The target is a Fis family transcriptional regulator from Caballeronia.

Target sequence: MGLQSRLAFEAVLHGKASRRDVLGVVQATLLTGFITEAGHGLLELGFIRQVEDEVLSILHSGEKDATWEFSEALLTSLRQIINEHDRQLRETRLGIVIAAVQKLDRRIASSSSKLSAA

Starting binder sequence: MSLREILEKFVEENIKTMSPQELAVDLIYIYFTYLYDIEDDDDDDDDESKRRKEAAKEVRKVLNKLYKIFEELEEEEEAQ

This is the structural model for those sequences.
């Protein structure tokens, strides 16, 4: 039983990240943030927001350069977020998780629109 | 293999061993990963591009049905 976000993070840790893996890490980070906003997080929201900005920057620049490099500091931060993500999925009731998934769905739809406009 | 077939197989293999929360999150991850792959080929205005767009619509419908199923499971758990 693989967790898709954990598998994507492992690929990043081993320096073998594809665009798909980076996207998985971005999605896990955003979802962690949405669940934390809903009152079910142990990490500071500002910390999560900073990591979100960093991984989105890597995704956008990597789409141009095909380069997916993560600093050691960012990898340490992402490990904390992925561990928090796993905890949230174990301990947060389904309705809260589904609402966060729907927020992610809308966020991705919005980003597609902006990318097309550029 | 179509996105619909991938999602159905994933659900069949994991529904007895994964929590509904984990299943929901993994399905949305697969959906968005596939959606981005479709957008990379949008310059091909042929039958392949049309098939990919129709596949994305079908995956969205599957996701919407699963959201409703998961919400119903949550209500049953709260009633217990």
């Amino acid at each position: 039983m693989g967790l898709q976000s954990r598998l994507a993070f492992e690929a990043v840790l081993h320096g073998k990240a594809s665009r798909r893996d980076v996207l998985g890490v971005v999605q896990a980070t955003l979802l962690t943030g949405f669940i934390t906003e809903a009152g079910h997080g142990l990490l500071e929201l500002g910390f999560i927001r900073q990591v979100e900005d960093e991984v989105l920057s890597i995704l956008h620049s990597g789409e141009k350069d095909a380069t997916w490099e993560f600093s050691e500091a960012l990898l340490t931060s992402l490990r904390q977020i992925i561990n928090e993500h796993d905890r949230q999925l174990r301990e947060t009731r389904l309705g809260i998780v589904i609402a966060a998934v729907q927020k992610l769905d809308r966020r991705i739809a919005s980003s597609s629109s902006k990318l097309s406009a550029a | 293999m179509s996105l619909r077939e991938i999602l159905e197989k994933f659900v069949e293999e994991n529904i007895k061993t994964m929590s509904p929360q984990e299943l929901a999150v993994d399905l949305i991850y697969i959906y968005f990963t596939y959606l981005y792959d479709i957008e990379d080929d949008d310059d091909d205005d042929d039958d392949e591009s049309k098939r990919r767009k129709e596949a994305a619509k079908e995956v969205r419908k599957v996701l919407n049905k699963l959201y409703k199923i998961f919400e119903e499971l949550e209500e049953e758990e709260e009633a217990q």

Every structure and binding effect described here is predicted by computation, not measured.

Trial 1 applies M18Y, D26Q and Y29S to the starting design, the initial running best. The binder's loop residue M18 grazes target M1 and L3. On its second helix, D26 lies against target L3 and Q4 and hydrogen-bonds to the Q4 backbone, while Y29 rests on target Q4 and Q27. Predicted affinity stays about level, and the edits are not kept. The pose shifts, Y18 and Q26 hardly reach the target, and S29 hydrogen-bonds to target Q27. Binder F32 trades target L104 and D105 for L23 and L115, so new contacts may offset those lost.

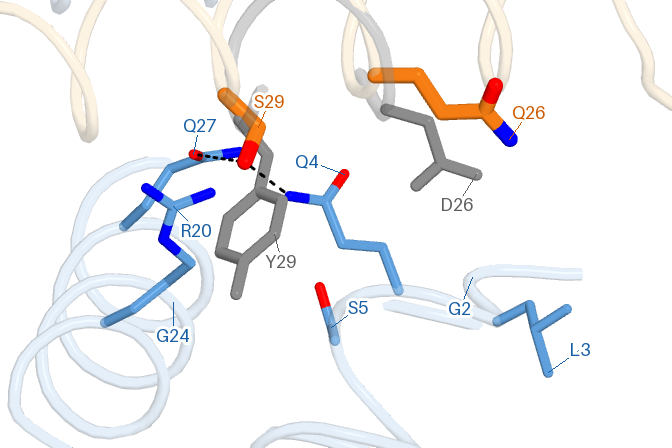
Y29S and D26Q near target L3, Q4 and Q27, with old side chains gray, new ones orange and target residues blue. Throughout, dashed lines are the polar contacts of just the one model drawn; the description keeps to bonds found in a majority of the models.

Trial 2 pairs M18I with Y67I. Binder M18 is peripheral, whereas Y67, on the third helix, covers target V101 and Q102. In the predictions, the pair appears to compromise binding severely. No reliable pose emerges, so new contacts cannot be read. A short, branched isoleucine may fail to span the gap that a ring fills at 67.

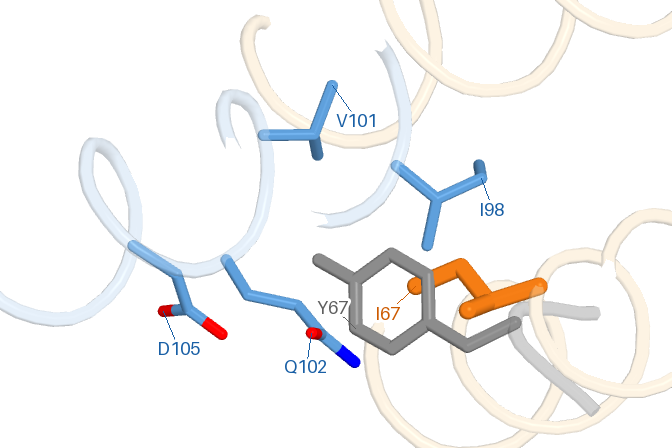
Y67I laid onto the earlier pose, beside target I98, V101 and Q102.

Trial 3 makes Q21H and L73K. Binder Q21 sits among target L89, L94 and V97 and hydrogen-bonds to the T92 backbone, while binder L73 only brushes target L94. Relative to the running best, the edits make a far poorer predicted binder, with no dependable pose. A rigid histidine ring may suit this niche less well than an amide, though the added lysine could also be responsible.

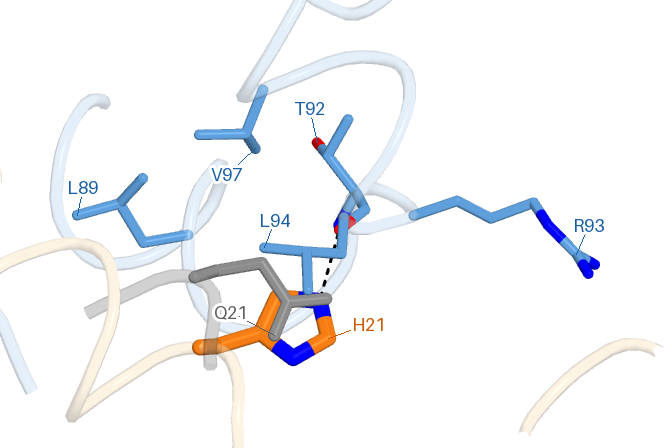
Q21H among target L89, T92, L94 and V97.

Trial 4 combines D26A and F32M. Binder D26 supplies the hydrogen bond to the target's Q4 backbone, and F32 contacts target Q27, L104, D105 and I108. The combination is a large loss for predicted binding, and the binder's placement is uncertain. Alanine has no side chain capable of hydrogen bonding, and flexible methionine lacks a broad, flat face. Either change could matter.

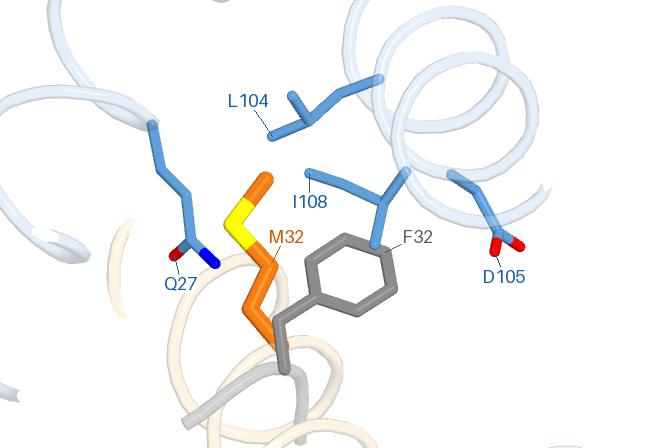
F32M laid onto the earlier pose, near target Q27, L104 and I108.

Trial 5 introduces Y36R and E78S. Binder Y36 leans on target L23, and E78, on the third helix, forms a salt bridge with target R93. Were the binder to take on both edits, the expected result would be a loss of binding. The model settles on no firm pose. Arginine may be a poor partner for a leucine flanked by the target's own R19 and R20, and serine cannot keep the salt bridge.

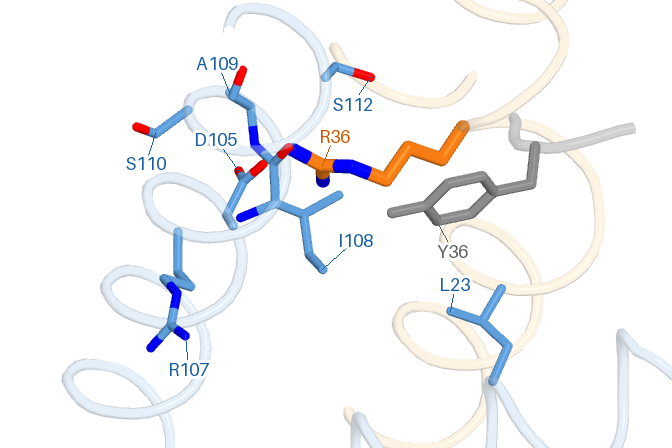
Y36R laid onto the earlier pose, near target L23 and I108.

Trial 6 tests V25L and T33I. Binder V25 nestles against target L31 and L89, and T33 touches target R20. With these edits, the binder is predicted to bind less strongly. Its pose is unresolved, but the space at 25 may be too tight for leucine, or the charged arginine may favor threonine's hydroxyl over a purely nonpolar neighbor.

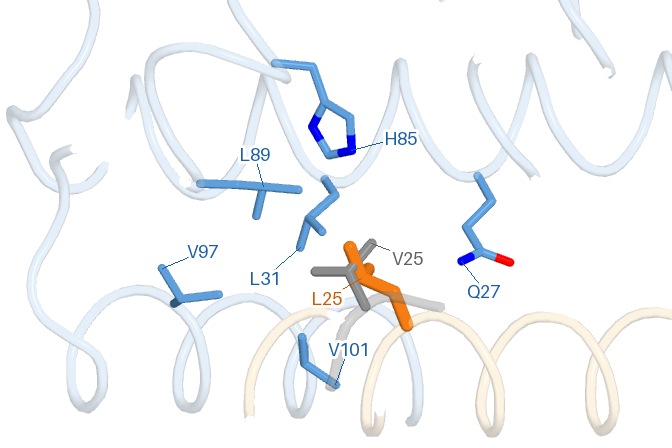
V25L beside target Q27, L31 and L89.

Trial 7 makes I28V, Y29K and Y36L along the binder's second helix. I28 touches target V101, Y29 meets target Q4 and Q27, and Y36 meets target L23. Predicted affinity falls far below that of the running best, and no trustworthy pose remains. Removing two rings and shortening the isoleucine probably strips too much packing surface at once.

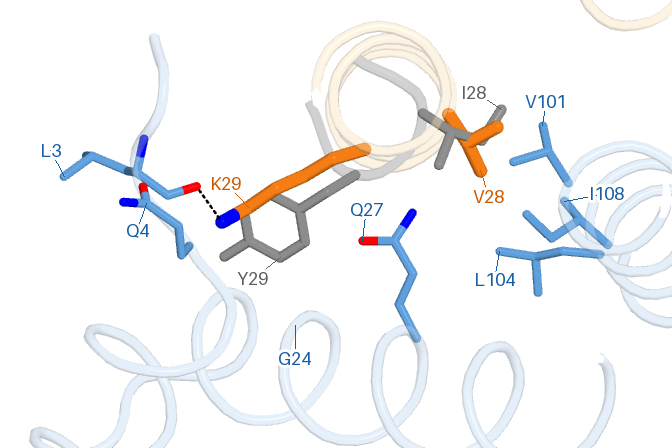
Y29K and I28V near target Q4, Q27 and V101.

Trial 8 pairs Y29E with Y67T, replacing the binder tyrosines that rest on target Q4 and Q27 and on target V101 and Q102, respectively. By computation, the pair appears to compromise binding. The complex cannot be placed with confidence. Since serine was tolerated at 29 in trial 1, losing that ring is not a sufficient explanation. The new charge, or a second failure to fill position 67, is more plausible.

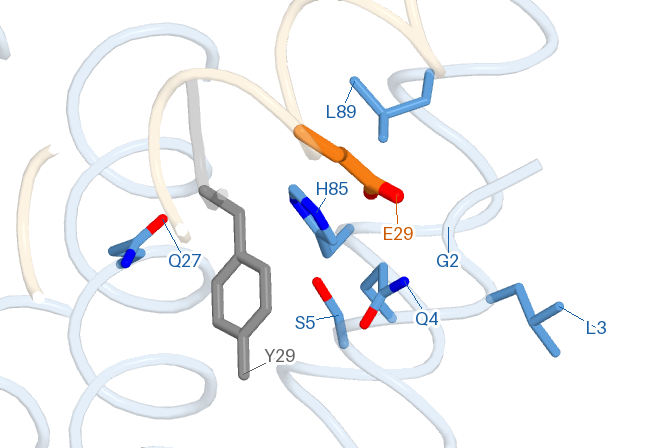
Y29E near target Q4 and Q27.

Trial 9 combines M18F and D26R. Binder M18 skims target M1 and L3, and D26 holds the target's Q4 backbone. Relative to the running best, the result is modelled as a much poorer binder, without a credible pose. Aspartate can accept a hydrogen bond from a backbone NH near the start of a helix, where long, positive arginine would probably fit poorly. Glutamine was tolerated earlier, however, so aspartate does not seem indispensable.

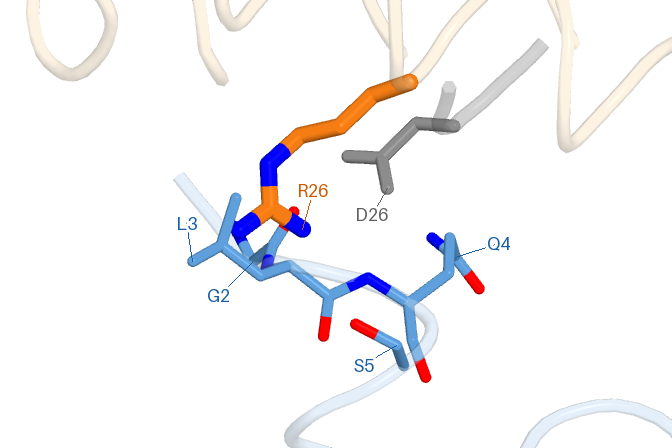
D26R laid onto the earlier pose, beside target G2, L3, Q4 and S5.

Trial 10 makes E39L and E74Q. Binder E39, on the second helix, has no stable target contact. E74, on the third, touches target G95 and forms a salt bridge with R93. The pair is a gain for predicted binding and becomes the running best. L39 reaches target K114 and L115, binder L35 also meets L115, and binder Y29 adds a hydrogen bond to the target's R20 backbone. Q74 keeps the G95 contact but gives up the salt bridge. The likely benefit is wider nonpolar packing on the target's tail, outweighing an ion pair that probably lies exposed to water.

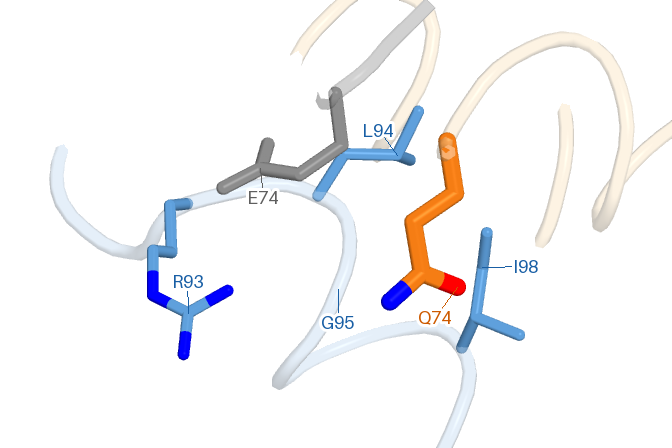
E74Q beside target R93, L94 and G95.

Trial 11 introduces Q21N and Y67F. Binder Q21 occupies the niche of target L89, L94 and V97, bonded to the T92 backbone. Y67 now touches target Q102 and hydrogen-bonds to D105. Were the binder to adopt the pair, the computed result would be weaker binding, so it is set aside. N21 keeps the packing and bonds to the backbones of both target L89 and T92. F67 moves onto target I98 and V101 without the hydroxyl's bond, and binder L35 loses target L115. With gains and losses mixed, the contacts do not clearly explain the decline.

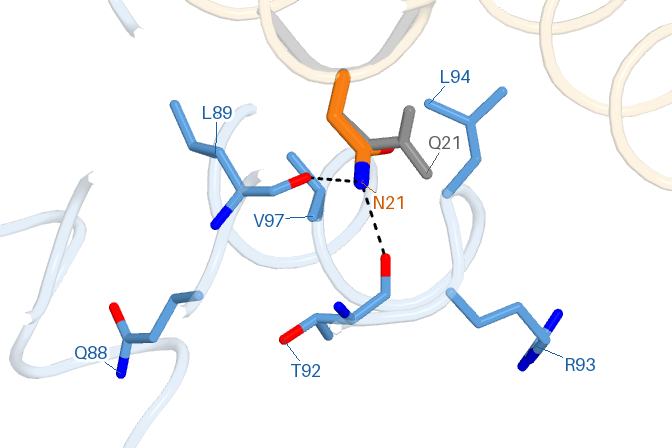
Q21N beside target L89, T92, L94 and V97.

Trial 12 applies P20L, Q21N and Y29W. Binder P20 touches target L94, with Q21 in the adjoining niche. Y29 rests on target Q4, G24 and Q27 and bonds to the R20 backbone. So edited, the binder is expected to bind more strongly, and all three edits are carried forward. L20 stays on target L94, N21 again makes both backbone bonds, and W29 spreads over target Q4, R20 and G24. Binder Y67 and E71 also gain target I98. Fuller packing may be the reason. Q21N has now appeared in both a loss and a gain, so it cannot take the credit alone.

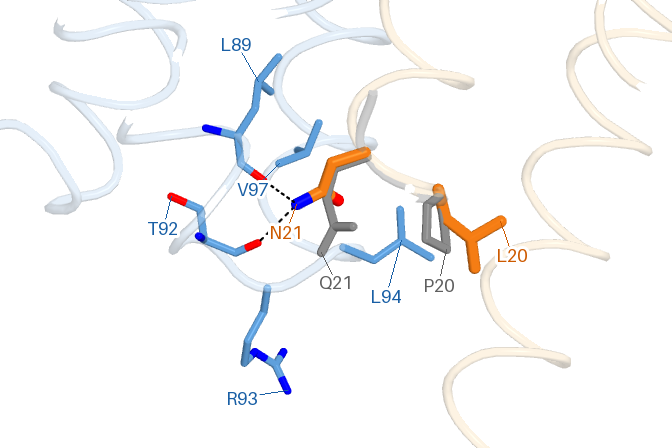
Q21N and P20L near target L89, T92 and L94.

Trial 13 makes W29Y and D47E. Binder W29 covers target Q4, R20 and G24, while D47, on the third helix, has no lasting target contact. Predicted affinity diminishes versus the running best, which stands. Y29 picks up target Q27 but loses R20, and binder E71 and Q74 part from target I98 and L94, although Y67 regains its bond to target D105. As E47 also stays off the target, position 29 is the likelier cause, suggesting that tryptophan suits this setting better than tyrosine.

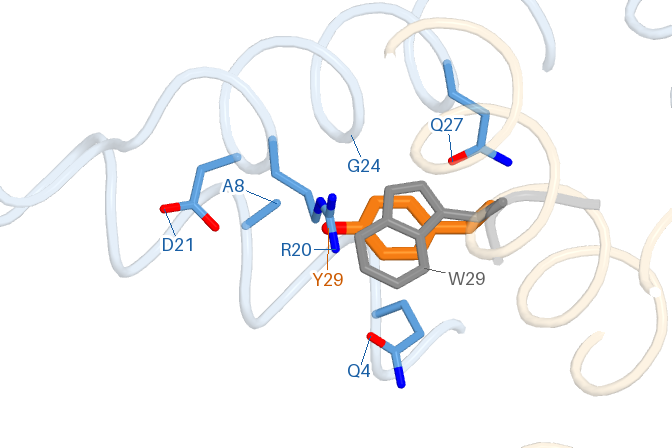
W29Y near target Q4, R20, G24 and Q27.

Trial 14 pairs I28Q with W29F. Binder I28 touches target V101, and W29 lies across target Q4, R20 and G24. In the models, the pair appears to boost binding, and it becomes the running best. Q28 reaches target L104 as well as V101. F29 keeps tryptophan's partners, adds target L23 and Q27, and hydrogen-bonds to Q27 through its own backbone. Binder F32 and T33 gain target L23, and Y36 gains target L59. Glycine's lack of a side chain leaves a hollow at target G24, and a compact ring may settle there well enough to draw the helix closer, though the two edits are not separated.

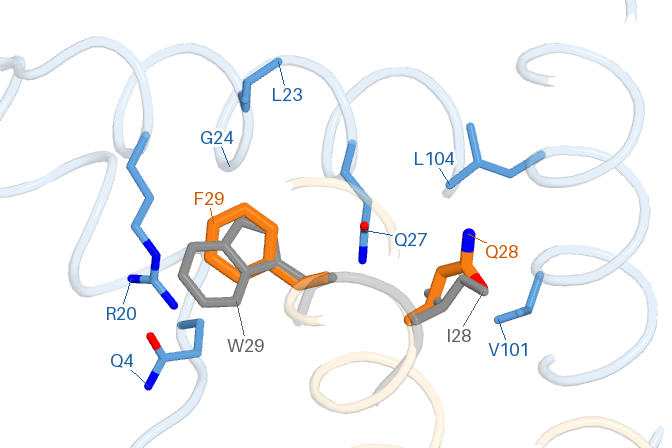
W29F and I28Q near target L23, G24, Q27, V101 and L104.

Trial 15 combines V25F, Q28L and D40S. Binder V25 fits against target L31 and L89, with a backbone hydrogen bond to Q27, and Q28 contacts target V101 and L104. D40 forms a salt bridge with target R19 but lies near the like-charged E63. Relative to the running best, the edits make a far weaker predicted binder with no well-defined pose. As with leucine earlier, crowding at 25 is a suspect, but losing the amide at 28 or the salt bridge could contribute.

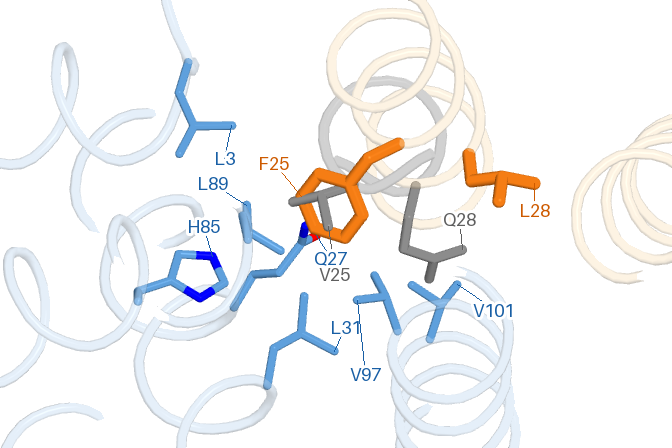
V25F and Q28L laid onto the earlier pose, near target L31, L89 and V101.

Trial 16 makes N21D and E22K. Binder N21 bonds to the backbones of target L89 and T92, and E22 touches target L3. The pair is a heavy loss for computed binding and leaves the pose undetermined. Aspartate resembles asparagine in shape but cannot donate hydrogen bonds to backbone carbonyls, and it would put a charge among nonpolar residues. Lysine at 22 might also be repelled by target R90.

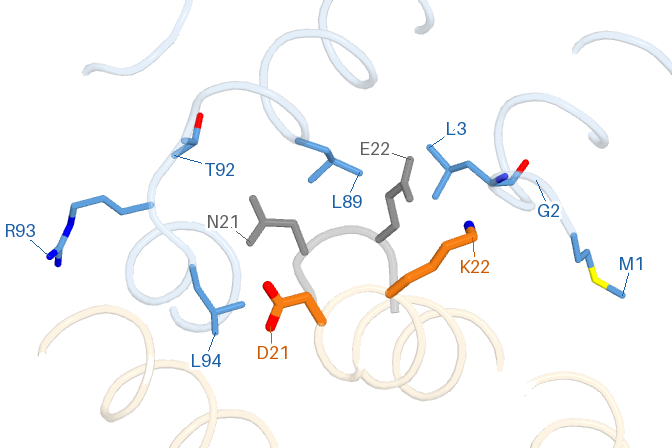
N21D and E22K laid onto the earlier pose, near target L3, L89 and T92.

Trial 17 introduces V25A, F29Q and F32Q. Binder V25 meets target L31 and L89, F29 fills the hollow around target G24, and F32 contacts target L23, Q27, I108 and L115. Were the binder to take on all three, the predicted result would be a steep loss of binding. No convincing pose is found. Three successive turns of the helix lose nonpolar bulk, which probably hollows out the center of the interface.

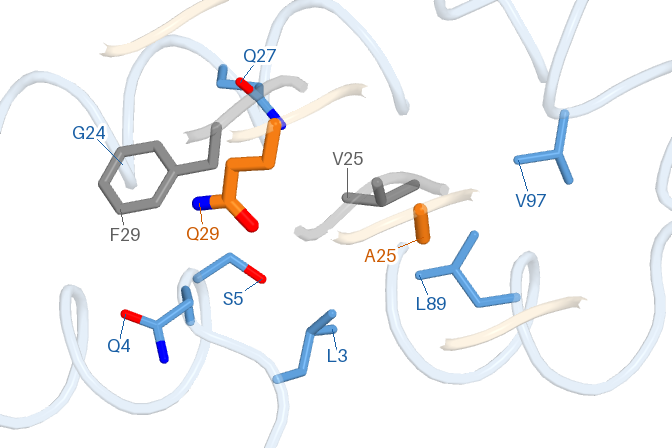
F29Q and V25A laid onto the earlier pose, near target G24, Q27 and L89.

Trial 18 pairs E22F with Y67F. Binder E22 touches only target L3, and Y67 lies on target I98 and V101. With these edits, the binder is predicted to bind more strongly, and both are kept. F22 extends over target M1, L3, D86, L89 and R90, while F67 retains tyrosine's partners. The new contacts point to position 22, where a ring can cover nonpolar surface and avoid placing an acid near target D86. Unlike in trial 11, the tyrosine at 67 has no hydrogen bond to the target to give up.

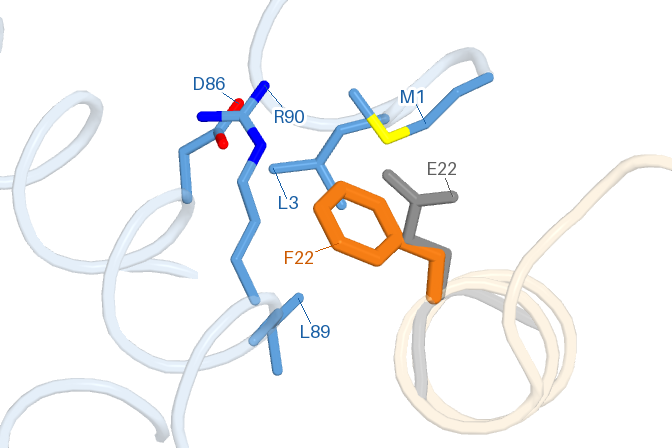
E22F among target M1, L3, D86, L89 and R90.

Trial 19 applies F22E, F29W and F70L. Binder F22 covers the patch around target L3 and L89, F29 sits over target G24, and F70, on the third helix, now only grazes target L94. Predicted affinity drops sharply versus the running best, and the edits are discarded. E22 keeps only target L3, W29 keeps only target Q4 and the backbone bond to Q27, and L70 remains marginal. A restored salt bridge from binder E78 to target R93 does not compensate. The reduced packing at 22 and 29 is the probable cause.

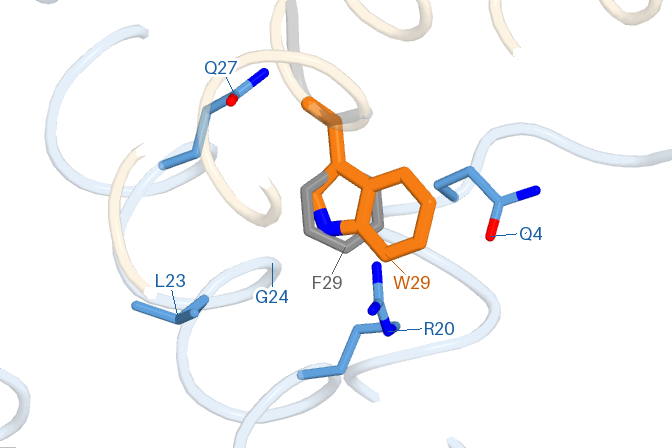
F29W near target Q4, R20, G24 and Q27.

The overall best is the design from trial 18, carrying P20L, Q21N, E22F, I28Q, Y29F, E39L, Y67F and E74Q. It is predicted to bind far better than the starting design, with a confidently modelled interface.

Final binder sequence: MSLREILEKFVEENIKTMSLNFLAVDLQFIYFTYLYDILDDDDDDDDESKRRKEAAKEVRKVLNKLFKIFEELQEEEEAQ

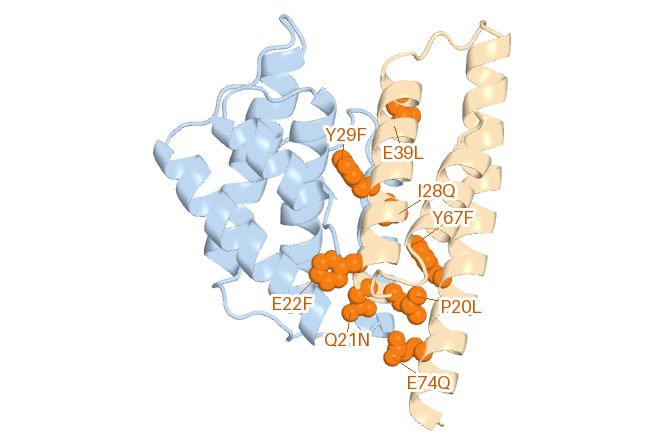
The final complex, with the target pale blue, the binder pale orange and side chains that differ from the start as orange spheres.

For this target, the predictions favor a binder whose second helix carries most of the interface, with phenylalanines at 22 over target L3 and L89, at 29 over target G24, and at 32 between target L23 and I108. Between the rings, they favor a modest valine at 25 and neutral amides at 21, to bond with the backbones of target L89 and T92, and at 28, to reach target V101 and L104. Leucines at 20 and 39 extend the packing to target L94 and K114, and tyrosine at 36 covers target L23 and L59. On the third helix, a ring at 67 suits target I98 and V101.

Polar contacts border this core. Binder D26 bonds to the target's Q4 backbone, binder D37 and D40 pair with target R19, and binder R60 pairs with target D105. Salt bridges to target R93 seem dispensable.

The predictions disfavor designs that resize position 25, put a charge at 21 or 29, put a positive charge at 22, 26 or 36, or remove the rings at 32, 36 or 67. Because every trial changes several residues together, these preferences are inferences about each position, and they can shift with the surrounding sequence.